# Fitting a helical minibinder to a sheet of mixed chemistry

A surface that mixes greasy and charged side chains poses a double problem: a binder must cover the nonpolar patches without stripping water from charges it cannot pair. This site on a Tat pathway signal protein from Methylocystaceae is such a surface, with aromatic and aliphatic residues on its strands and acids and arginines among and around them.

Target sequence: MNARLYAFVALALLLAPHAHASEIHLDCGRTNRTVAIDVDTGRRFVQLIWEDGVAEEYRDGDSYVSGASGSSETQKVTYAVSVDKDAVSFGQDRVCVAATGKCRDQHIRNLLDMTAGTLKYDDGGVIAVMKCAPAPPGRKF

Starting minibinder, 87 residues: LEFMKKIDKANDEESIIKLIRQLLKNQFELSPDDPEVVEFMHKLFVKAVALYHELKAKKNKSKKTKEYIEEIKWALHRIRMFLIAAE

In silico complex, binder last:
């Protein structure tokens, strides 16, 4: 059963235009904060490398449990990446495992809008918009 | 919040991780309008970035080290957004 489902999904991805992955390389920033963004469209993967060298990775469908087992702050984290012609949407959902303590569900959404040249971050409380441009050749991130 | 007073003495891995966990537990109660909180966030940010790079550079990473790296990355994500809101 799973093998047949796998074959259908894999075949559809190979036949779609988006199955031919492309590399998107952008520098985004505002004031004193910059981030290098690389998108692997075929793998639905986004890497952010901030100006301080810290990396964040988003692979569509990846999940893990954050925090110590049985802790009131433990969350199941799920990543999502959706690639469209003019935009890449990516982020994470953090859903509290235990109903104790101060744990709150969190939903992080990023929209990389390649028509507008912007990266919009939205976590339900803070909205931040950064301007983006193509990365210069030979960038060493 | 009393844990923020420990920032200047938090220079080892376990002390920094302890403060990160206290921050994440109390994050929704911290105001970007409070200059003492903003100062704490700046100081913790510097220490957390340094610890992140120290741990990432290890050739063989224990399960604990991998867990600390993920906790630090998440904390840095939250601190960046907090400091943007404080601008």

Nothing here was measured at the bench; every structure and every effect on binding was predicted by computer. Each candidate was made from the best design so far, called the template, and compared with it. Substituted residues always belong to the binder, and the partners they touch to the target.

## 1. Val49Trp, His53Ile and Arg80Asp

On helix 3, Val49 rested on target Asp52, while His53 hydrogen-bonded to that residue's backbone and touched Gly53. On helix 4, Arg80 lay against target Trp50 and formed salt bridges with Asp52 and Glu56, close to the like charge of Arg33.

Together, the substitutions were predicted to diminish binding. Trp49 still met Asp52, but Ile53 had no lasting contact, and Asp80 exchanged the acidic partners for Arg33. Losing the backbone bond and placing an acid near other acids probably outweighed the new pairing.

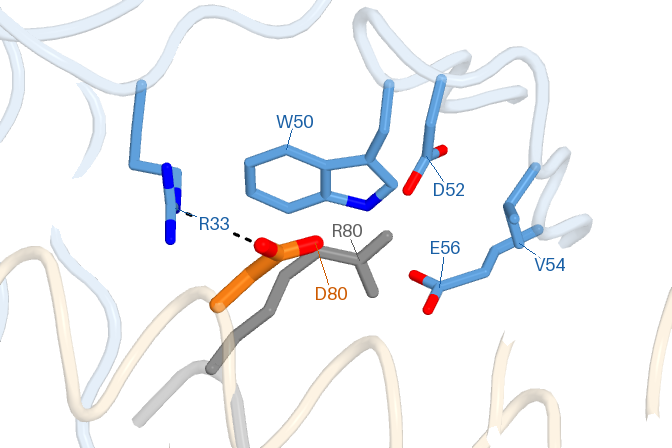
Arg80Asp beside target Arg33, Trp50, Asp52 and Glu56, with the old side chain gray, the new one orange and target residues blue. Throughout, dashed lines are the polar contacts of just the one model drawn; only those that persist from model to model count as bonds in the text.

## 2. Val49Lys

This substitution put a positive charge on helix 3, where valine had leaned on target Asp52. Predicted binding was essentially unchanged. Lys49 formed a salt bridge with Asp52, while binder Arg80 lost its bridge to Glu56, so one ion pair may simply have offset another.

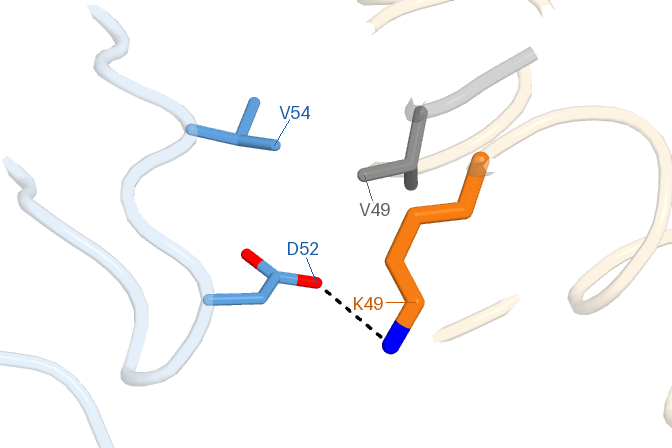
Val49Lys with target Asp52 and Val54.

## 3. Asn26Phe

Asn26, on helix 2, had no consistent partner on the target. Replacing it with phenylalanine made little difference to modelled binding. The ring only grazed target Lys102, presumably burying too little surface to matter.

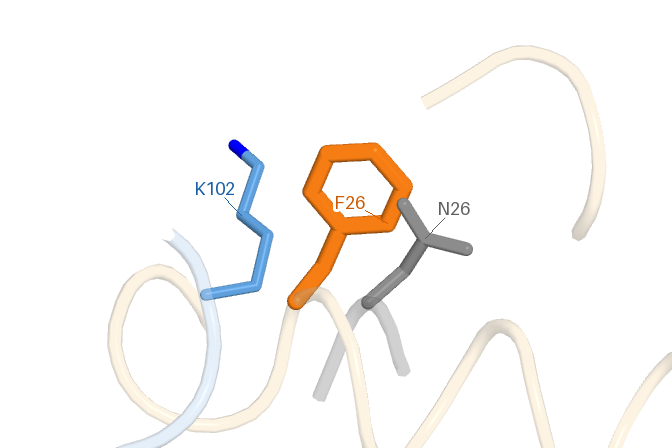
Asn26Phe near target Lys102.

## 4. Phe28Pro

Phe28, also on helix 2, lay against target Arg104 and Gln106. Proline was predicted to boost binding, and this candidate became the template.

Pro28 itself scarcely reached Arg104. On binder helix 4, however, His77 gained a hydrogen bond to target Asn110, Met81 reached Ala128, and Arg80 exchanged Glu56 for Glu51. The smaller, more rigid residue may have let the binder settle differently, although its own contacts did not explain the gain.

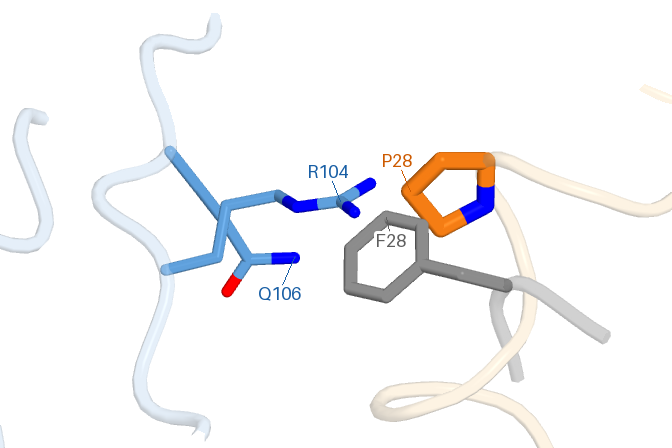
Phe28Pro with target Arg104 and Gln106.

## 5. Phe82Ala, Ile84Trp and Ala85Ile

Near the end of helix 4, Ile84 contacted target Arg30, Arg33, Ala128 and Met130. Phe82 brushed Val126, and Ala85 skimmed the stretch from Val126 to Ala128.

The candidate was predicted to bind about as well as the template. Ala82 lost touch with the target, Trp84 kept Arg30 and Met130, and Ile85 settled on Val126. Packing seemed to have been redistributed with no net benefit.

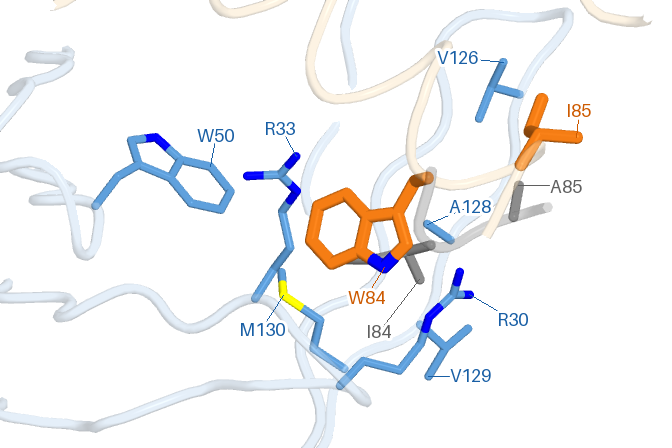
Ile84Trp and Ala85Ile among target Arg30, Arg33, Val126, Ala128 and Met130.

## 6. His53Arg

His53 linked helix 3 to a turn in the target, bonding to the Asp52 backbone and covering Gly53. With arginine in its place, predicted binding diminished.

Arg53 kept the hydrogen bond but left Gly53, and nearby binder Tyr52 lost its bond to the backbone of target Ala55. Isoleucine had also forfeited the glycine contact, suggesting that a compact polar ring suited this exposed backbone better than a branched or long side chain.

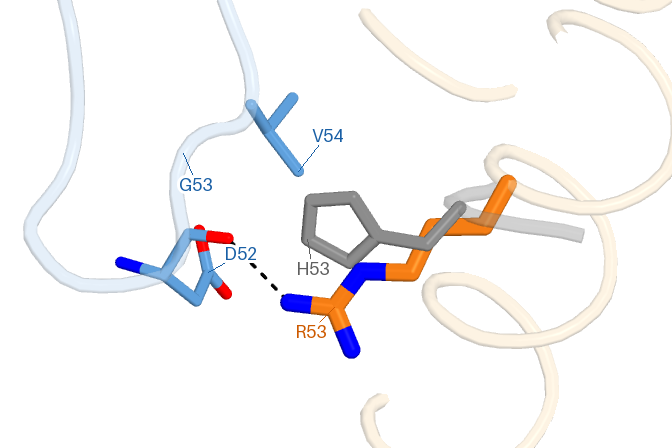
His53Arg beside target Asp52, Gly53 and Val54.

## 7. Glu87Tyr

The binder's last residue, Glu87, formed a salt bridge with target Arg30 and a hydrogen bond with Thr31. Tyrosine was predicted to diminish binding. It rested on Thr31 but made neither polar interaction, so the negative charge was probably what this position contributed.

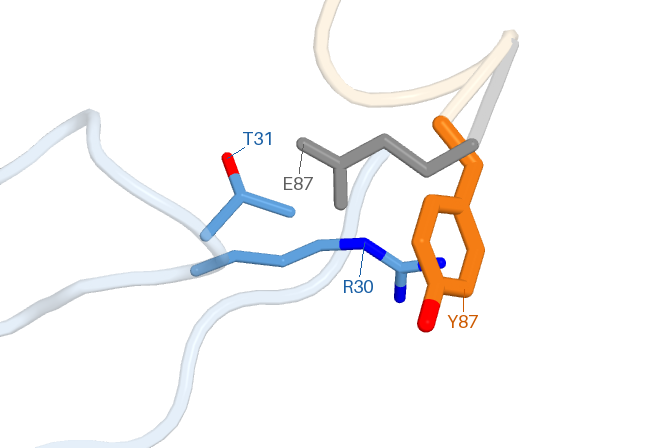
Glu87Tyr with target Arg30 and Thr31.

## 8. Leu76Pro

Leu76 sat within helix 4, against target Val54. The change to proline diminished computed binding. Pro76 still touched Val54, but binder Trp74, His77 and Ile84 lost their respective contacts with target Arg94, Asn110 and Arg30. Proline lacks the backbone hydrogen needed for helical bonding, and here it likely distorted the main binding helix.

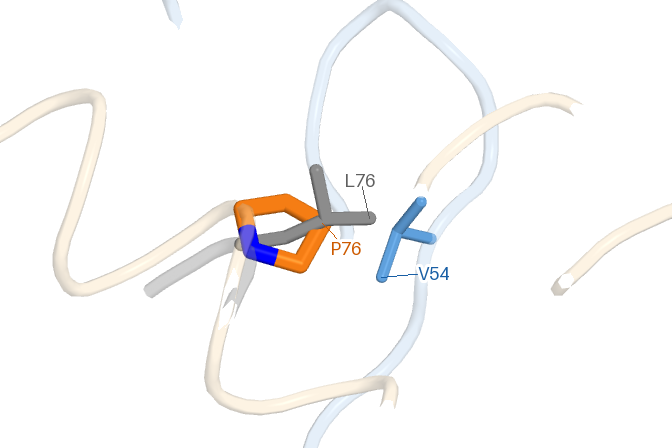
Leu76Pro next to target Val54.

## 9. Arg78Lys, Leu83Val and Ile84Pro

Along helix 4, Arg78 paired with target Asp123, Leu83 leaned on Arg33, and Ile84 met Arg30, Arg33, Ala128 and Met130. Predicted binding held roughly steady when all three were replaced.

Lys78 hydrogen-bonded to target Gln106, Val83 barely reached Arg33, and Pro84 made no stable contact. The contacts did not explain this tolerance, though a proline near the end of a helix may disturb less than one in the middle.

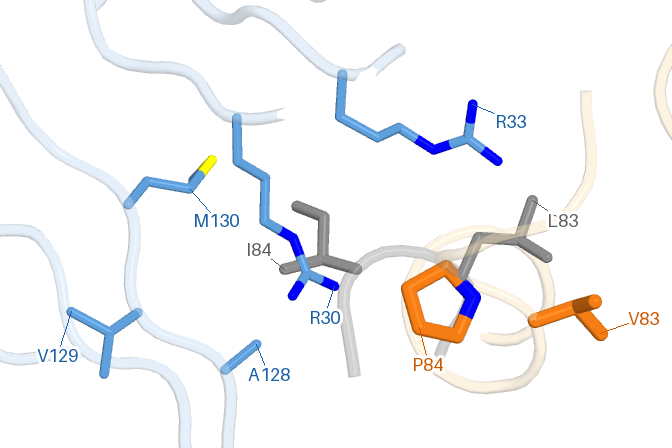
Ile84Pro and Leu83Val with target Arg30, Arg33, Ala128 and Met130.

## 10. Trp74Gln

The large ring of Trp74, on helix 4, covered target Gln92, Arg94 and Ile108. Glutamine boosted predicted binding and joined Pro28 in the template.

Gln74 hydrogen-bonded to target Tyr79 and Gln92. Binder Glu70 gained contact with target Tyr64, while binder Arg78 lost its bridge to Asp123. This partly polar patch apparently offered hydrogen bonding as an alternative to ring packing, and in this template the exchange was favorable.

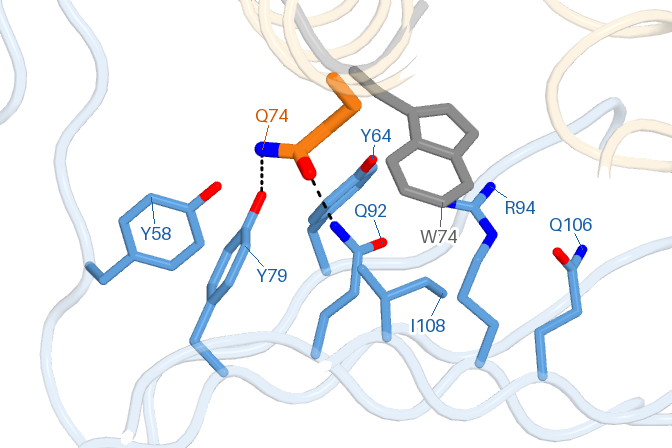
Trp74Gln among target Tyr79, Gln92, Arg94 and Ile108.

## 11. Pro28Tyr

An aromatic ring returned to helix 2, where Pro28 now touched target Gln106. The prediction showed no appreciable change in binding. Tyr28 lay along target Arg104, Gly124 and Gly125 and bonded to the Asp123 backbone, but binder Glu29 lost its salt bridge to Arg104. The gains and losses may have cancelled.

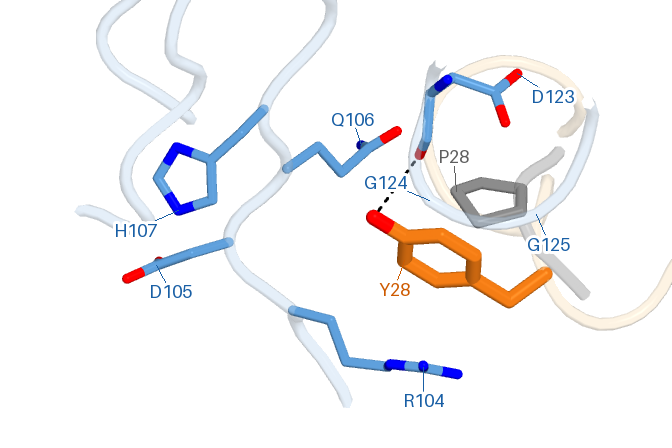
Pro28Tyr with target Arg104, Gln106, Asp123, Gly124 and Gly125.

## 12. Glu29Tyr, Met81Tyr and Phe82Val

Glu29, on helix 2, paired with target Arg104. On helix 4, Met81 nestled against target Tyr121, Ala128 and Met130, and Phe82 against Val126. This combination was predicted to diminish binding.

Tyr29 and Val82 only brushed their partners, while Tyr81 gained Trp50 and lost Met130. A hydroxyl group in a largely nonpolar patch could have been costly, but this candidate could not separate the three effects.

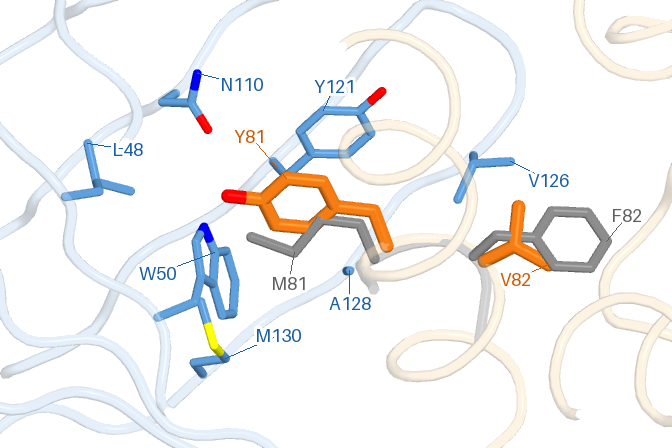
Met81Tyr and Phe82Val among target Trp50, Tyr121, Val126, Ala128 and Met130.

## 13. Glu29Tyr

Here Glu29, the salt-bridge partner of target Arg104, was replaced alone. Binding was predicted to stay about level. Tyr29 lay against Arg104 and hydrogen-bonded to it, plausibly compensating for the ion pair. The previous candidate's decline therefore probably involved Met81Tyr, Phe82Val or the combination.

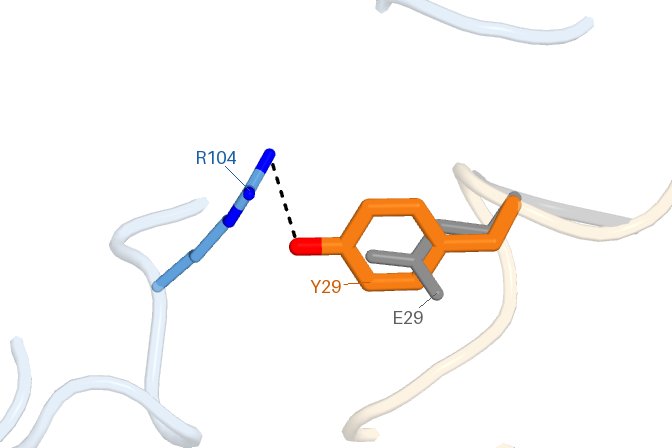
Glu29Tyr beside target Arg104.

## 14. Pro28Asn

A small polar residue replaced Pro28, which had rested on target Gln106. Modelled binding hardly moved, although Asn28 found no regular partner. With proline, tyrosine and asparagine faring alike, direct contact from this position seemed to matter little in this template.

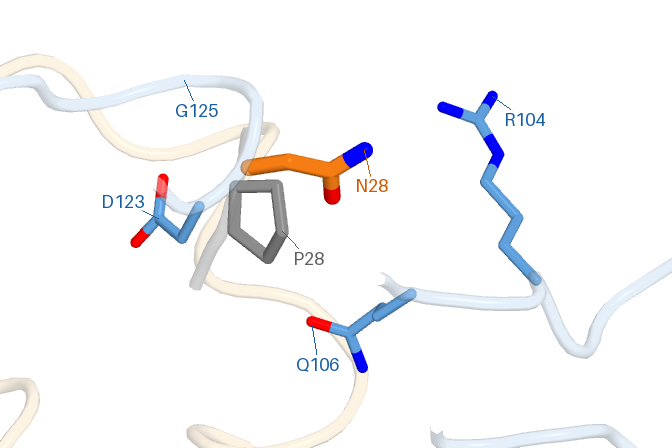
Pro28Asn near target Arg104 and Gln106.

## 15. Lys73Ala

Lys73 reached from helix 4 across target Ala55 and Glu56 to form a salt bridge with Glu57. Shortening it to alanine left predicted binding much as it was. Ala73 only skimmed that strand. Exposed salt bridges often yield little because water already stabilizes both charges, which may have been the case here.

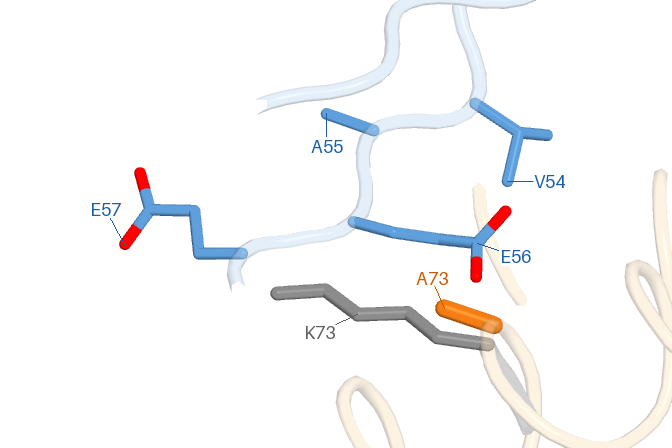
Lys73Ala with target Val54, Ala55, Glu56 and Glu57.

## 16. Phe45Lys, Gln74Trp and Arg78Phe

Phe45, on helix 3, grazed target Asp52. On helix 4, Gln74 bonded to target Tyr79 and Gln92, while Arg78 touched Ile108 and bonded to Gln106, close to the positive charge of Arg94.

The set was predicted to boost binding, and all three substitutions entered the template. Lys45 still only grazed Asp52. Trp74 spread over Gln92, Arg94, Ile108 and Tyr121, and Phe78 met Val126. Elsewhere, binder Arg21 engaged target Ser69 and Ser71.

Relieving charge repulsion while enlarging the nonpolar face was a plausible cause, though no substitution was isolated. Glutamine had been preferred alongside Arg78, so the best choice at position 74 may have depended on its neighbor one turn along.

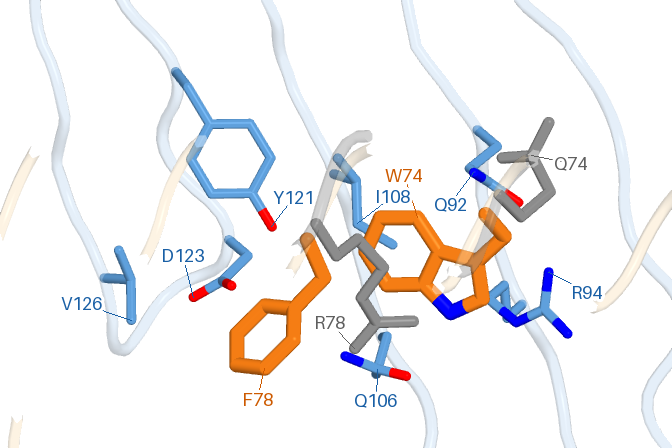
Gln74Trp and Arg78Phe among target Gln92, Arg94, Ile108, Tyr121 and Val126.

## 17. Trp74Gln, His77Ser and Met81Phe

These helix 4 residues all touched target Tyr121. Trp74 also covered Gln92, Arg94 and Ile108, His77 hydrogen-bonded to Glu56 and Asn110, and Met81 met Ala128 and Met130. In predicted binding, the candidate roughly matched the template.

Gln74 bonded to Arg94, Ser77 retained only Glu56, and Phe81 added Trp50 and Leu119 to methionine's partners. Broader packing at position 81 may have balanced what the smaller residues gave up.

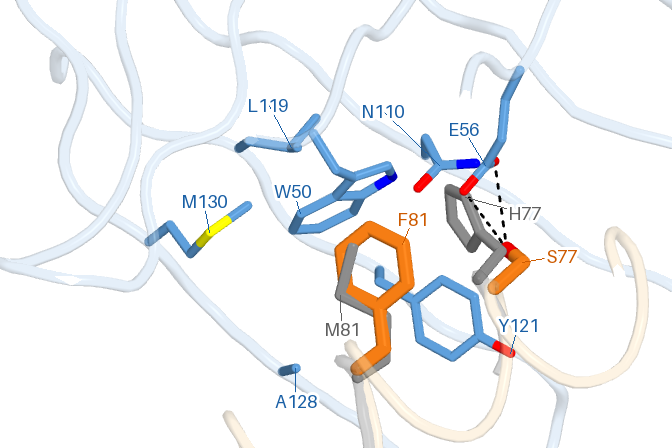
Met81Phe and His77Ser with target Trp50, Glu56, Asn110, Leu119 and Tyr121.

## 18. Leu30Phe

Leu30 lay in the loop after helix 2, without a steady target contact. Phenylalanine was predicted to be neutral for binding. It too found no partner, probably because the position was too far from the interface.

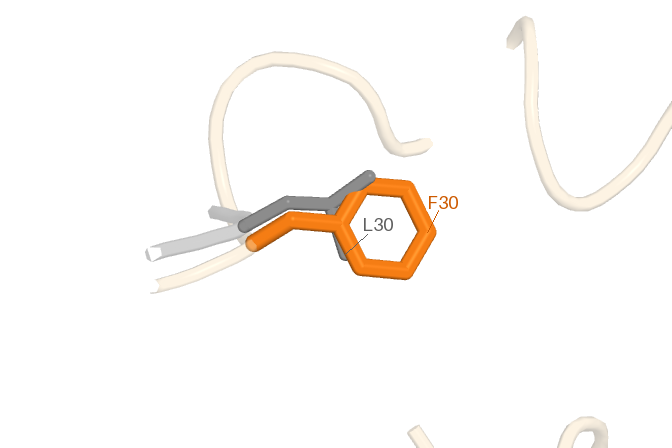
Leu30Phe, with no target residue near enough to be drawn.

## What the predictions favored

The best design was candidate 16, with predicted binding far better than that of the start. It carried Phe28Pro, Phe45Lys and Arg78Phe, and position 74 had returned to tryptophan.

Final sequence: LEFMKKIDKANDEESIIKLIRQLLKNQPELSPDDPEVVEFMHKLKVKAVALYHELKAKKNKSKKTKEYIEEIKWALHFIRMFLIAAE

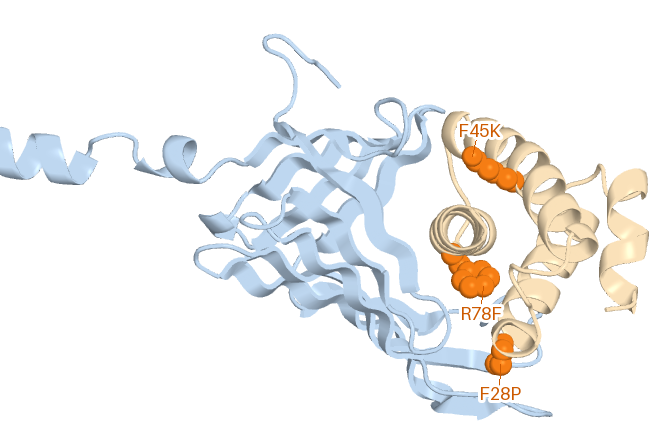
The final complex, with the target pale blue, the binder pale orange and side chains that differ from the start as orange spheres.

The predictions favored an unbroken helix 4 carrying most of the interface. Its nonpolar face set Trp74 on target Ile108 and Tyr121, Leu76 on Val54, Phe78 on Val126, and Met81 and Ile84 on Ala128 and Met130. Depending on the accompanying residues, glutamine also served at position 74 and phenylalanine at 81.

Around that face, the models favored well-matched polar groups: a compact histidine at 53 for the backbone of target Asp52, a hydrogen-bonding residue at 77 for Glu56, arginine at 80 for the Asp52 side chain, and an acid at 87 for Arg30. Binder positions 26, 29, 30, 73 and 84 tolerated the changes tried, as did 28 once its phenylalanine was gone.

The predictions argued against proline in the middle of helix 4, replacing His53 with arginine and removing the charge at 87. Isoleucine at 53, an acid at 80 and tyrosine at 81 were also suspect, though each was tested only in combination. An added ring or salt bridge at the rim generally brought no predicted gain in binding.